# Designing a minibinder against a bacterial PPC domain-containing protein

The target is a bacterial PPC domain-containing protein.

Target sequence: MEAKRISDKLWVVKLSPGEDILEGLAVFAREKGVGGFVNGIGAVKEPELGYFDLAEKSYKKKKFDGEFELLSLSGNISFSDNEPLVHVHAILGKNDFSTIGGHLFSAEVSVTAEIIIIPWDMNELSRTEDQETRLKLWKLCD

Starting minibinder sequence: NKERRFRRFARRVIRLARKLGYKNDRVLYRALRGRGVYNFKEAIDYYRRMRRRSRGEDRKVYSLLEAISSVYYNKYQ

Computed backbone of the complex, before any changes:
Amino acid sequence: MEAKRISDKLWVVKLSPGEDILEGLAVFAREKGVGGFVNGIGAVKEPELGYFDLAEKSYKKKKFDGEFELLSLSGNISFSDNEPLVHVHAILGKNDFSTIGGHLFSAEVSVTAEIIIIPWDMNELSRTEDQETRLKLWKLCD
Amino acid sequence: NKERRFRRFARRVIRLARKLGYKNDRVLYRALRGRGVYNFKEAIDYYRRMRRRSRGEDRKVYSLLEAISSVYYNKYQ
Repeated sequence: MEAKRISDKLWVVKLSPGEDILEGLAVFAREKGVGGFVNGIGAVKEPELGYFDLAEKSYKKKKFDGEFELLSLSGNISFSDNEPLVHVHAILGKNDFSTIGGHLFSAEVSVTAEIIIIPWDMNELSRTEDQETRLKLWKLCD
Repeated sequence: NKERRFRRFARRVIRLARKLGYKNDRVLYRALRGRGVYNFKEAIDYYRRMRRRSRGEDRKVYSLLEAISSVYYNKYQ
């Protein structure tokens, strides 16, 4: 993983083949002490996607075989119980140009992941457990 | 299977720590099993304690391992 601060409001992060997107972003957030808005592109393999089933209050998960274009990596990094929580969704391109997408649980970088981060201090955005969903959701009001 | 998932995590943690240049074998290769760490929540707690007791390079490595453990905890809740 390589990261460069190109301005006071902007980081760029490059992940290399063999690195996991969720692990890379969590490590970045811990090292720099920041959360932030995440946007990126690249190429991945063996992605694991989720869809939140509201009736069951749990994720339906599926791991897909093969390689994909990372057409969209979008989300944010916040901190929960002093640990980085990476919340990202992905849109993935297949070799026939159809797409799949969902909540991203893991994906191994196959060629590169090129990610822009607009940072905020780690204490600026927190999450609390929502009793209806049991998900850790943003807490914007005190 | 939770044990299989945790063993895969433990092997990955060791590989990542070596890539980052950390060479304290007692922490990486023996500590998780010999220190009562059997799941991802316990791994977070262990690495957080070690981070708080450490300085310099060791503190950096424990901080990264703590963050990675939280990814796996959130994944397999």

All structures and effects described here come from computation, and none from experiment.

## Helix 4 and the target's helical face

Step 1 makes three mutations in the binder, Y38R/R48K/L64R. Y38 lies in a loop with no lasting target contact. R48, on helix 3, packs and forms a salt bridge with target E83, and hydrogen-bonds to the backbone of target D81. L64, on helix 4, rests against target V27 and E31. When these mutations are modeled, the complex is stabilized, and the variant becomes the current lead.

R38 makes no steady contact, and K48 retains only the salt bridge. R64 preserves the leucine's packing and adds a salt bridge to target E31. Arginine plausibly suits this spot because its aliphatic stem can lie against a valine while its charged tip meets a glutamate, although its contribution is not isolated.

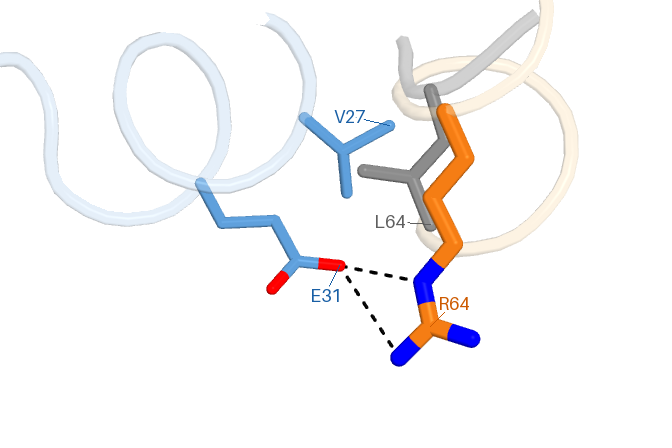
L64R beside target V27 and E31, with the old side chain in gray, the new one in orange and target residues in blue. Here and below, any dashes link polar atoms that lie close in one sampled model; the text goes by what most predictions agree on, which may be fewer bonds.

Step 2 is I44V/R64Q/I68T. I44, on helix 3, leans on target E83, R64 pairs with target E31, and I68, on helix 4, covers target E23 and V27. The predicted effect is strongly unfavorable, so the lead stands. The variant has no reliable binding pose from which to read new contacts. Two side chains shrink and a charge disappears, so weaker packing and a lost salt bridge are both possible causes.

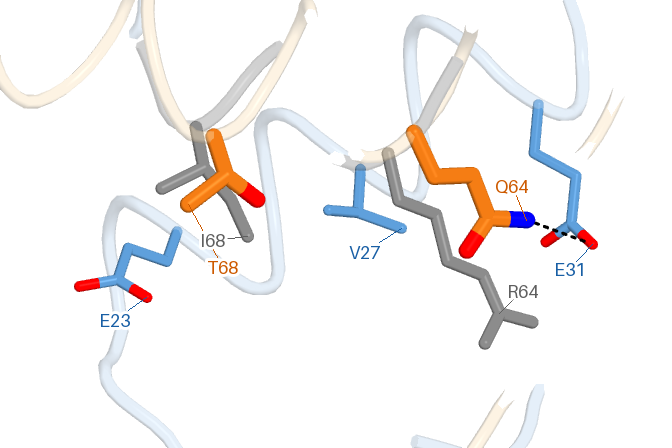
R64Q/I68T with target E23, V27 and E31.

Step 3 tries R51Y/A67L/V71Y. R51, on helix 3, sits near the like charge of target R30. On helix 4, A67 nestles against target A26, V27 and R30, and V71 touches target L22. Predicted binding trails far behind that of the current lead, and the binder cannot be placed with confidence. Removing a repulsion ought to help, so the likelier problem is the added bulk at 67 and 71, where the helix lies close to the target.

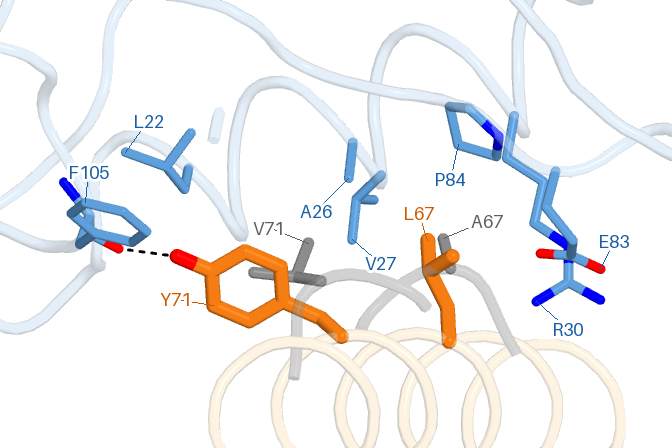
A67L/V71Y among target L22, A26, V27 and R30.

Step 4 is S63Q/V71H, both on helix 4. S63 only grazes target R30, while V71 meets target L22. Grafting the pair onto the current lead greatly loosens its predicted grip, leaving no dependable pose. A polar ring may be a poor substitute for valine beside a leucine, though Q63 could also contribute.

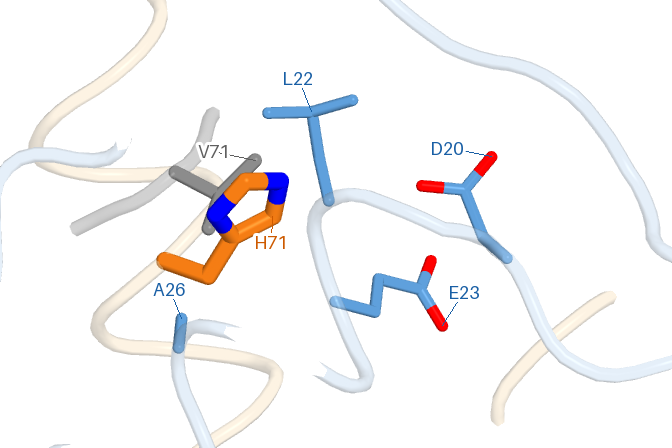
V71H near target D20, L22, E23 and A26.

Step 5 makes V71I/Y72N. Next to V71 and its contact with target L22, the binder's Y72 both packs against and hydrogen-bonds to target E23. When the pair is modeled, the complex is greatly destabilized, and its geometry becomes uncertain. Asparagine can hydrogen-bond, but probably lacks the reach and broad surface of tyrosine. The extra methyl group of I71 may also be hard to accommodate.

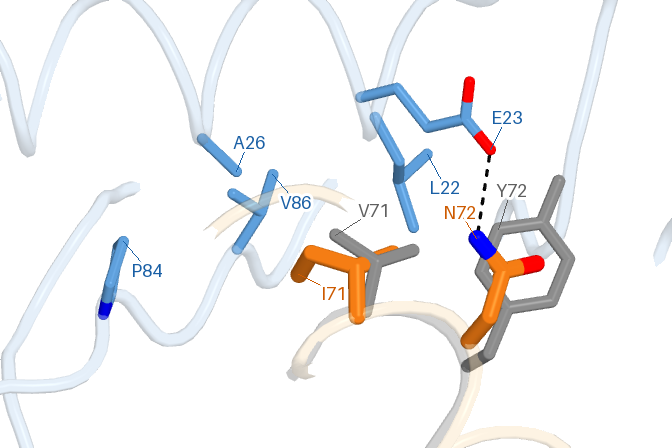
V71I/Y72N with target L22, E23 and A26.

## The charged contacts around target R30, E83 and E23

Step 6 is K2R/E66Q/S69T. K2, on helix 1, and S69, on helix 4, have no steady target partners. E66, also on helix 4, forms a salt bridge with target R30 but presses against the like-charged target E83. The predicted effect is unfavorable, and none of the three is kept.

Q66 still packs on target E83 and now hydrogen-bonds to it, while R2 and T69 remain out of contact. Glutamine thus gives up an attraction along with a repulsion. The contacts do not reveal whether this trade or the other mutations cause the decline.

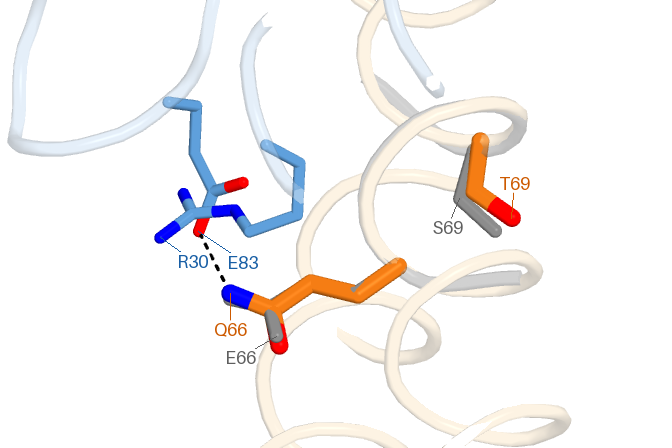
E66Q/S69T with target R30 and E83.

Step 7 tries R51E/E66N/Y72E. In the lead, R51 is near target R30, E66 lies between target R30 and E83, and Y72 holds target E23. Modeled binding falls far short of the current lead's, with no trustworthy pose. E51 could in principle attract the target arginine, but N66 forfeits a salt bridge, and E72 replaces a hydrogen-bonding ring with a negative charge beside a target glutamate. That repulsion is a reasonable suspect.

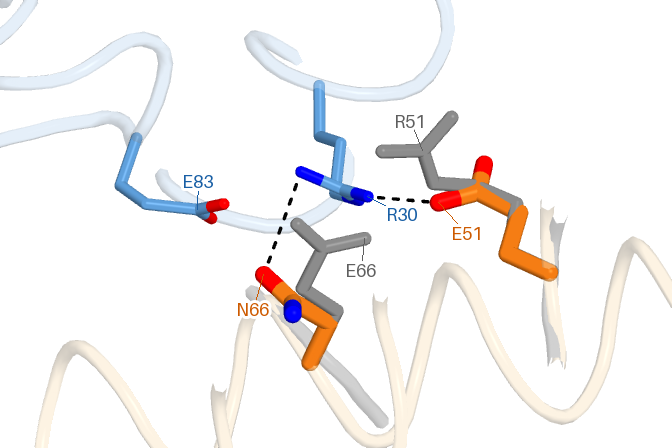
E66N/R51E with target R30 and E83.

Step 8 is R12D/R64Y/A67W. R12, on helix 1, forms a salt bridge with target E23, R64 forms one with target E31, and A67 fits against target A26, V27 and R30. Adding these mutations to the current lead sharply weakens its predicted hold, and no convincing pose remains. Several causes are possible: both salt bridges are removed, aspartate would repel target E23, and tryptophan needs far more room than alanine.

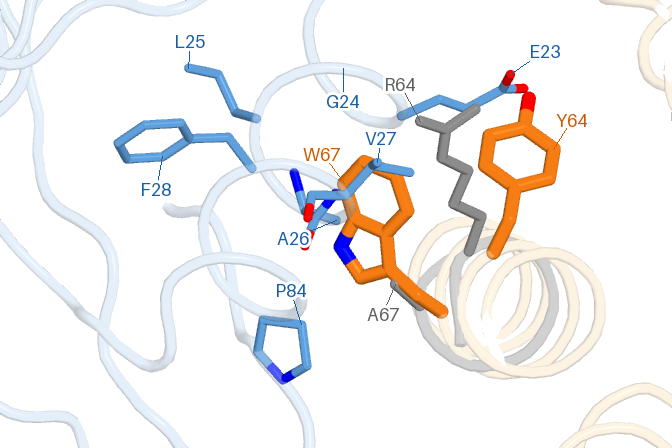
A67W/R64Y overlaid on the earlier design's pose, near target E23, A26, V27 and F28.

## Helix 1, the loop and the length of helix 4

Step 9 makes A10L/G36R, on helix 1 and in a loop, respectively. Neither original residue has a steady contact with the target. When the pair is modeled, the complex is essentially unaffected, and the lead is retained. L10 and R36 also stay clear of the target, which probably explains the tolerance. The binder's R12 gains some packing on target E23, without an evident benefit.

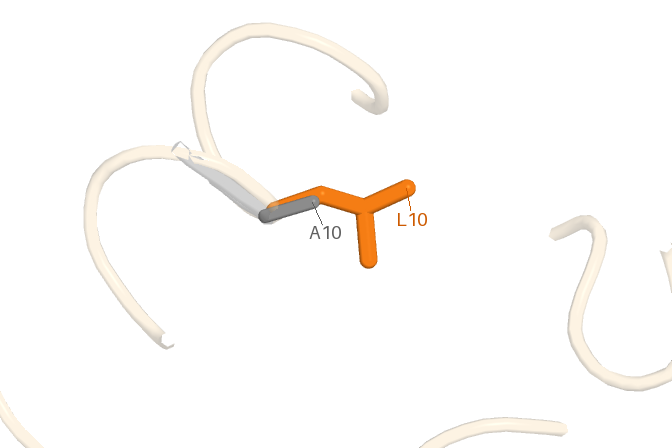
A10L, with no target residue close enough to be drawn.

Step 10 is A67M/N74V, both on helix 4. A67 sits against target A26, V27 and R30, while N74 just brushes target P84, L85 and K136. The computed effect is strongly unfavorable, and the binder finds no well-defined pose. Even flexible methionine may be too large for position 67. Valine, branched close to the backbone, is also a relatively poor helix former and could add to the cost.

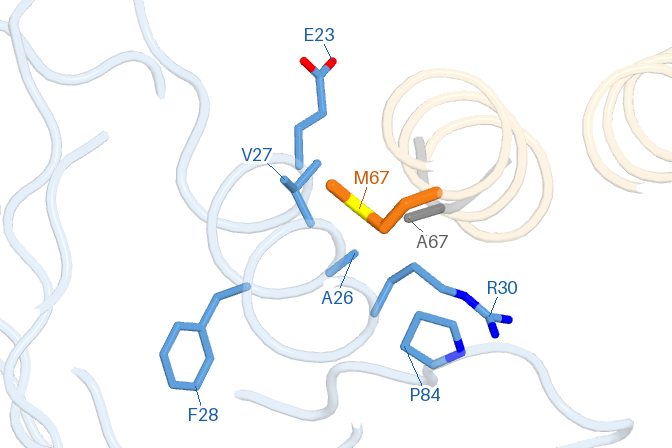
A67M overlaid on the earlier design's pose, beside target A26, V27 and R30.

Step 11 tries I44A/V71I/Y72R. The original residues pack on target E83, L22 and E23, respectively, with Y72 also supplying a hydrogen bond. Predicted binding lags far behind that of the current lead, and the pose is unresolved. Arginine might have paired with target E23, but complementary charge is not enough in this combination. As in step 5, V71I accompanies loss of the tyrosine, so their effects cannot be separated, and A44 removes further packing surface.

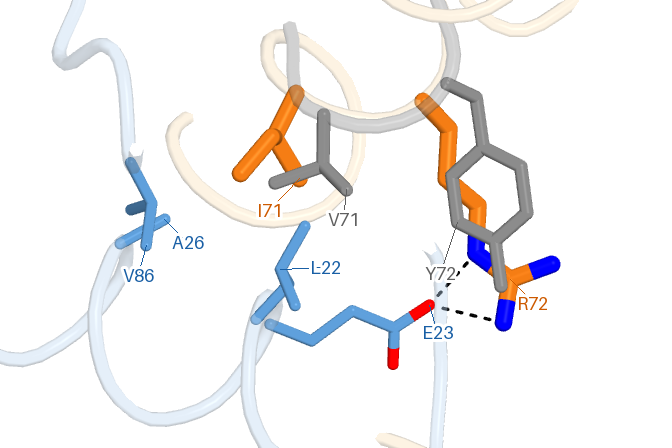
V71I/Y72R with target L22, E23 and A26.

Step 12 is S63E/S70H. S63 lightly touches target R30, and S70, further along helix 4, lies against target E83. Grafting these onto the current lead loosens its predicted grip, so they are dropped.

E63 still only skims target R30, forming no salt bridge. H70 packs on target E83, but the binder's I44 and E66 lose their packing on that residue, and K48 loses its salt bridge to it. The larger ring appears to keep neighboring side chains from their shared partner.

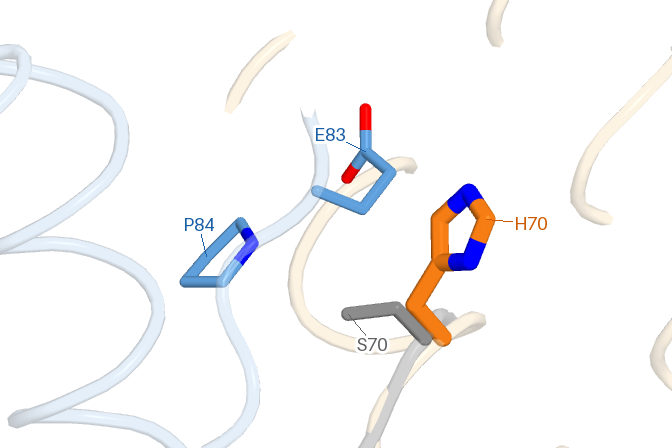
S70H beside target E83 and P84.

Step 13 makes K48R/I68K/V71A. K48 pairs with target E83, I68 covers target E23 and V27, and V71 contacts target L22. When these mutations are modeled, the complex is severely destabilized and has no reliable arrangement. Arginine at 48 was compatible with a pose in the starting design, which points toward the other mutations. Lysine brings a charge beside target V27, and alanine may not reach target L22.

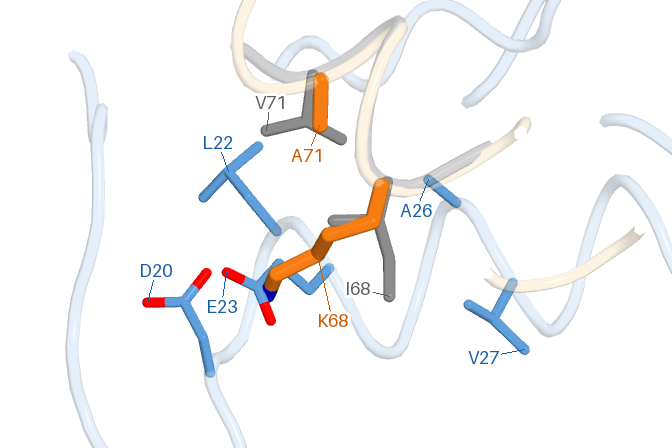
I68K/V71A overlaid on the earlier design's pose, with target L22, E23 and V27.

## Helix 4 and the target's strands

Step 14 is V13T/N74F. V13, on helix 1, has no steady target contact, and N74 makes only glancing contact with target P84, L85 and K136. The predicted effect is favorable, and this variant becomes the current lead.

T13 stays out of contact, whereas F74 packs against target S80, E83, P84, L85 and K136. The binder's S70 also gains a hydrogen bond to the backbone of target P84. The ring probably fills space that asparagine left open. Valine at 74 in step 10 offers no clean comparison, because it came with A67M.

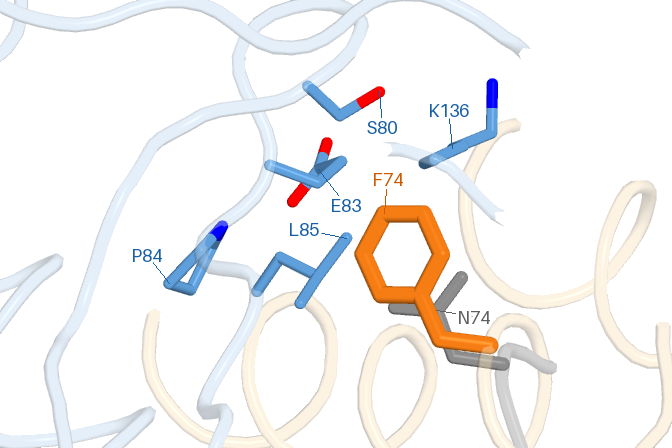
N74F against target S80, E83, P84, L85 and K136.

Step 15 tries A67Q/I68G, changing the adjacent binder residues that cover target E23, A26, V27 and R30. Expected binding is far below that of the current lead, and no pose is convincing. Glutamine likely crowds position 67, while glycine removes the packing side chain at 68 and tends to weaken a helix.

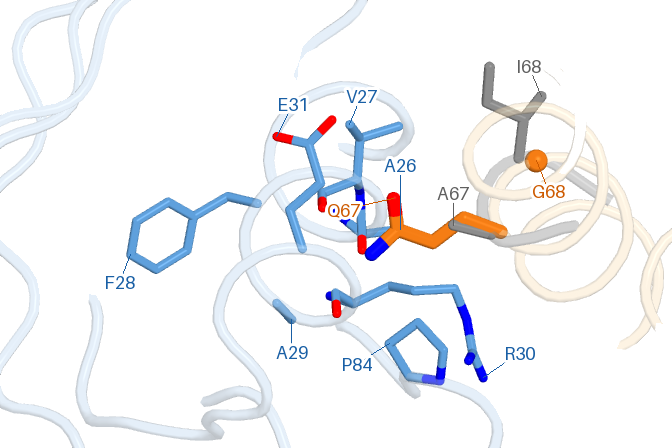
A67Q/I68G overlaid on the earlier design's pose, near target A26, V27 and R30.

Step 16 is A67S/Y76L. A67 contacts target A26, V27 and R30, and Y76, near the end of helix 4, just reaches target K61. Introducing the pair greatly loosens the lead's predicted grip and leaves its placement uncertain. Serine is small, so bulk alone cannot explain every result involving 67. The site may need a residue that is both small and nonpolar, although L76 could share the blame.

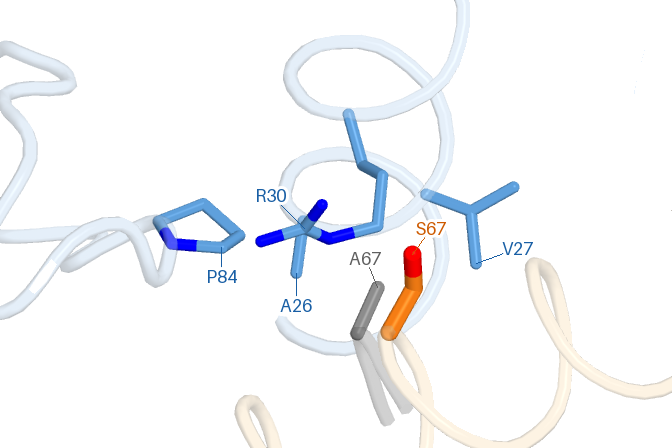
A67S overlaid on the earlier design's pose, with target A26, V27, R30 and P84.

Step 17 makes F6M/Y47F/E66Q. F6, on helix 1, and Y47, on helix 3, have no lasting target contacts. E66 still attracts target R30 while sitting against the like charge of target E83. When these mutations are modeled, the complex is greatly stabilized, and the variant becomes the current lead.

Q66 packs on and hydrogen-bonds to target E83, while M6 and F47 make no steady contact. Elsewhere, the binder's R12 gains a hydrogen bond to the backbone of target G18 and a salt bridge to target E108. Its R51 is no longer close to target R30, and its K48 loses the salt bridge to target E83. E66Q made the same local contacts in step 6, where the prediction worsened, so it cannot simply take the credit. M6 and F47 may adjust how the helices sit, or Q66 may help only in this background.

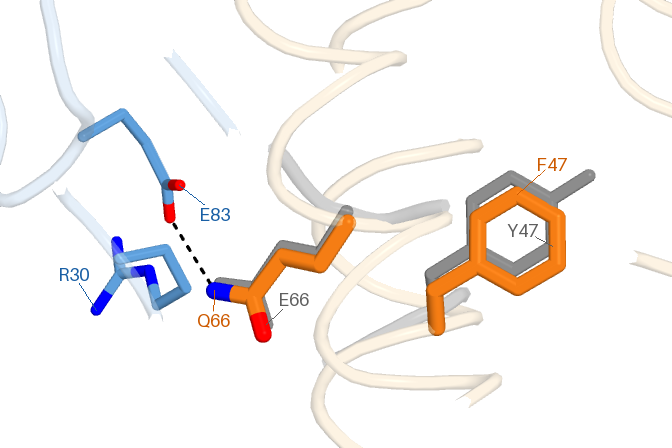
E66Q/Y47F with target R30 and E83.

Step 18 is S63A/Y72I/Q77V. S63 grazes target R30, Y72 packs and hydrogen-bonds with target E23, and the terminal Q77 brushes target K136. The predicted effect is strongly unfavorable, and the lead stands.

A63 keeps its faint contact, but I72 and V77 have no steady partners, and the binder shifts. Its V71 picks up packing on target E23, and its F74 trades target P84 for K136. Its R12 loses target G18 and E108, and its R51 again approaches target R30. Loss of the tyrosine is the likeliest trigger, consistent with every other variant that replaces it.

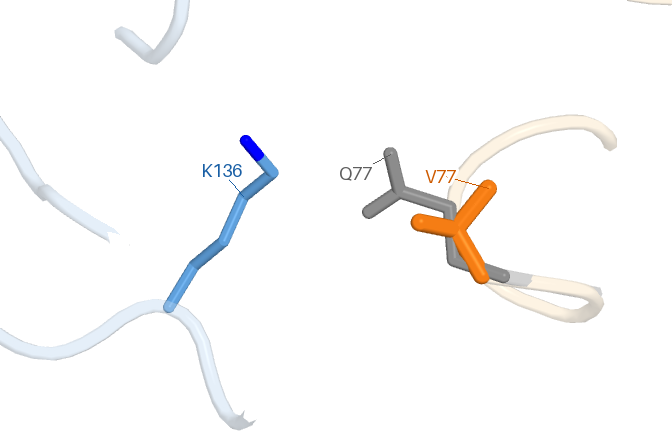
Q77V near target K136.

## The interface as a whole

The best design is the lead from step 17, carrying F6M/V13T/Y38R/Y47F/R48K/L64R/E66Q/N74F. It has a confidently modeled interface and is predicted to bind far better than the starting design.

Final sequence: NKERRMRRFARRTIRLARKLGYKNDRVLYRALRGRGVRNFKEAIDYFKRMRRRSRGEDRKVYSRLQAISSVYYFKYQ

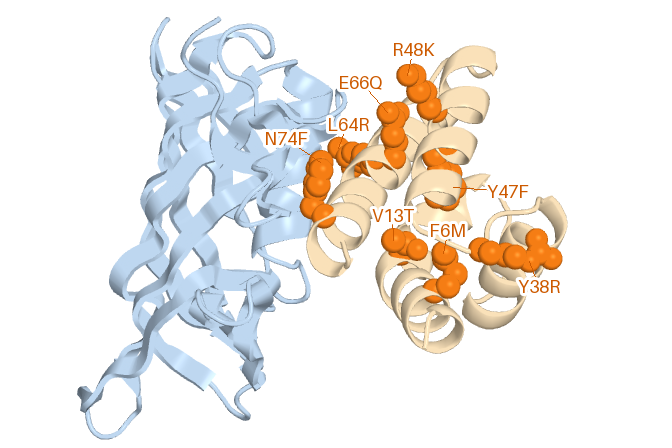
The final complex, with the target in pale blue, the binder in pale orange and side chains that differ from the start as orange spheres.

The predictions favor a binder whose helix 4 lies closely against the target's helical face. That means alanine at 67 against target A26, V27 and R30, isoleucine at 68 over target E23 and V27, and valine at 71 beside target L22. Tyrosine at 72 provides both packing and a hydrogen bond to target E23. Every variant altering any of these four positions is predicted to be far worse, though always with other mutations present.

Toward the target's strands, the models favor an aromatic ring at 74 over target S80, E83, P84 and L85. Around target E83, the best design has hydrophobic I44, a small S70 that also bonds to the target P84 backbone, and a neutral Q66 whose value may depend on context. Long, positive side chains meet the surrounding acids: R12 pairs with target E23 and E108, R64 with target E31, and K75 with target E48. The binder's K75, never mutated here, also packs on target F105 and makes a backbone hydrogen bond with target K61.

The predictions argue against added bulk at 67, 70 or 71, smaller or polar replacements in the hydrophobic patch, loss of Y72, and acidic residues facing target E23. Positions away from the target can be tolerant, but they also change in every improved variant, so each combination needs to be judged as a whole.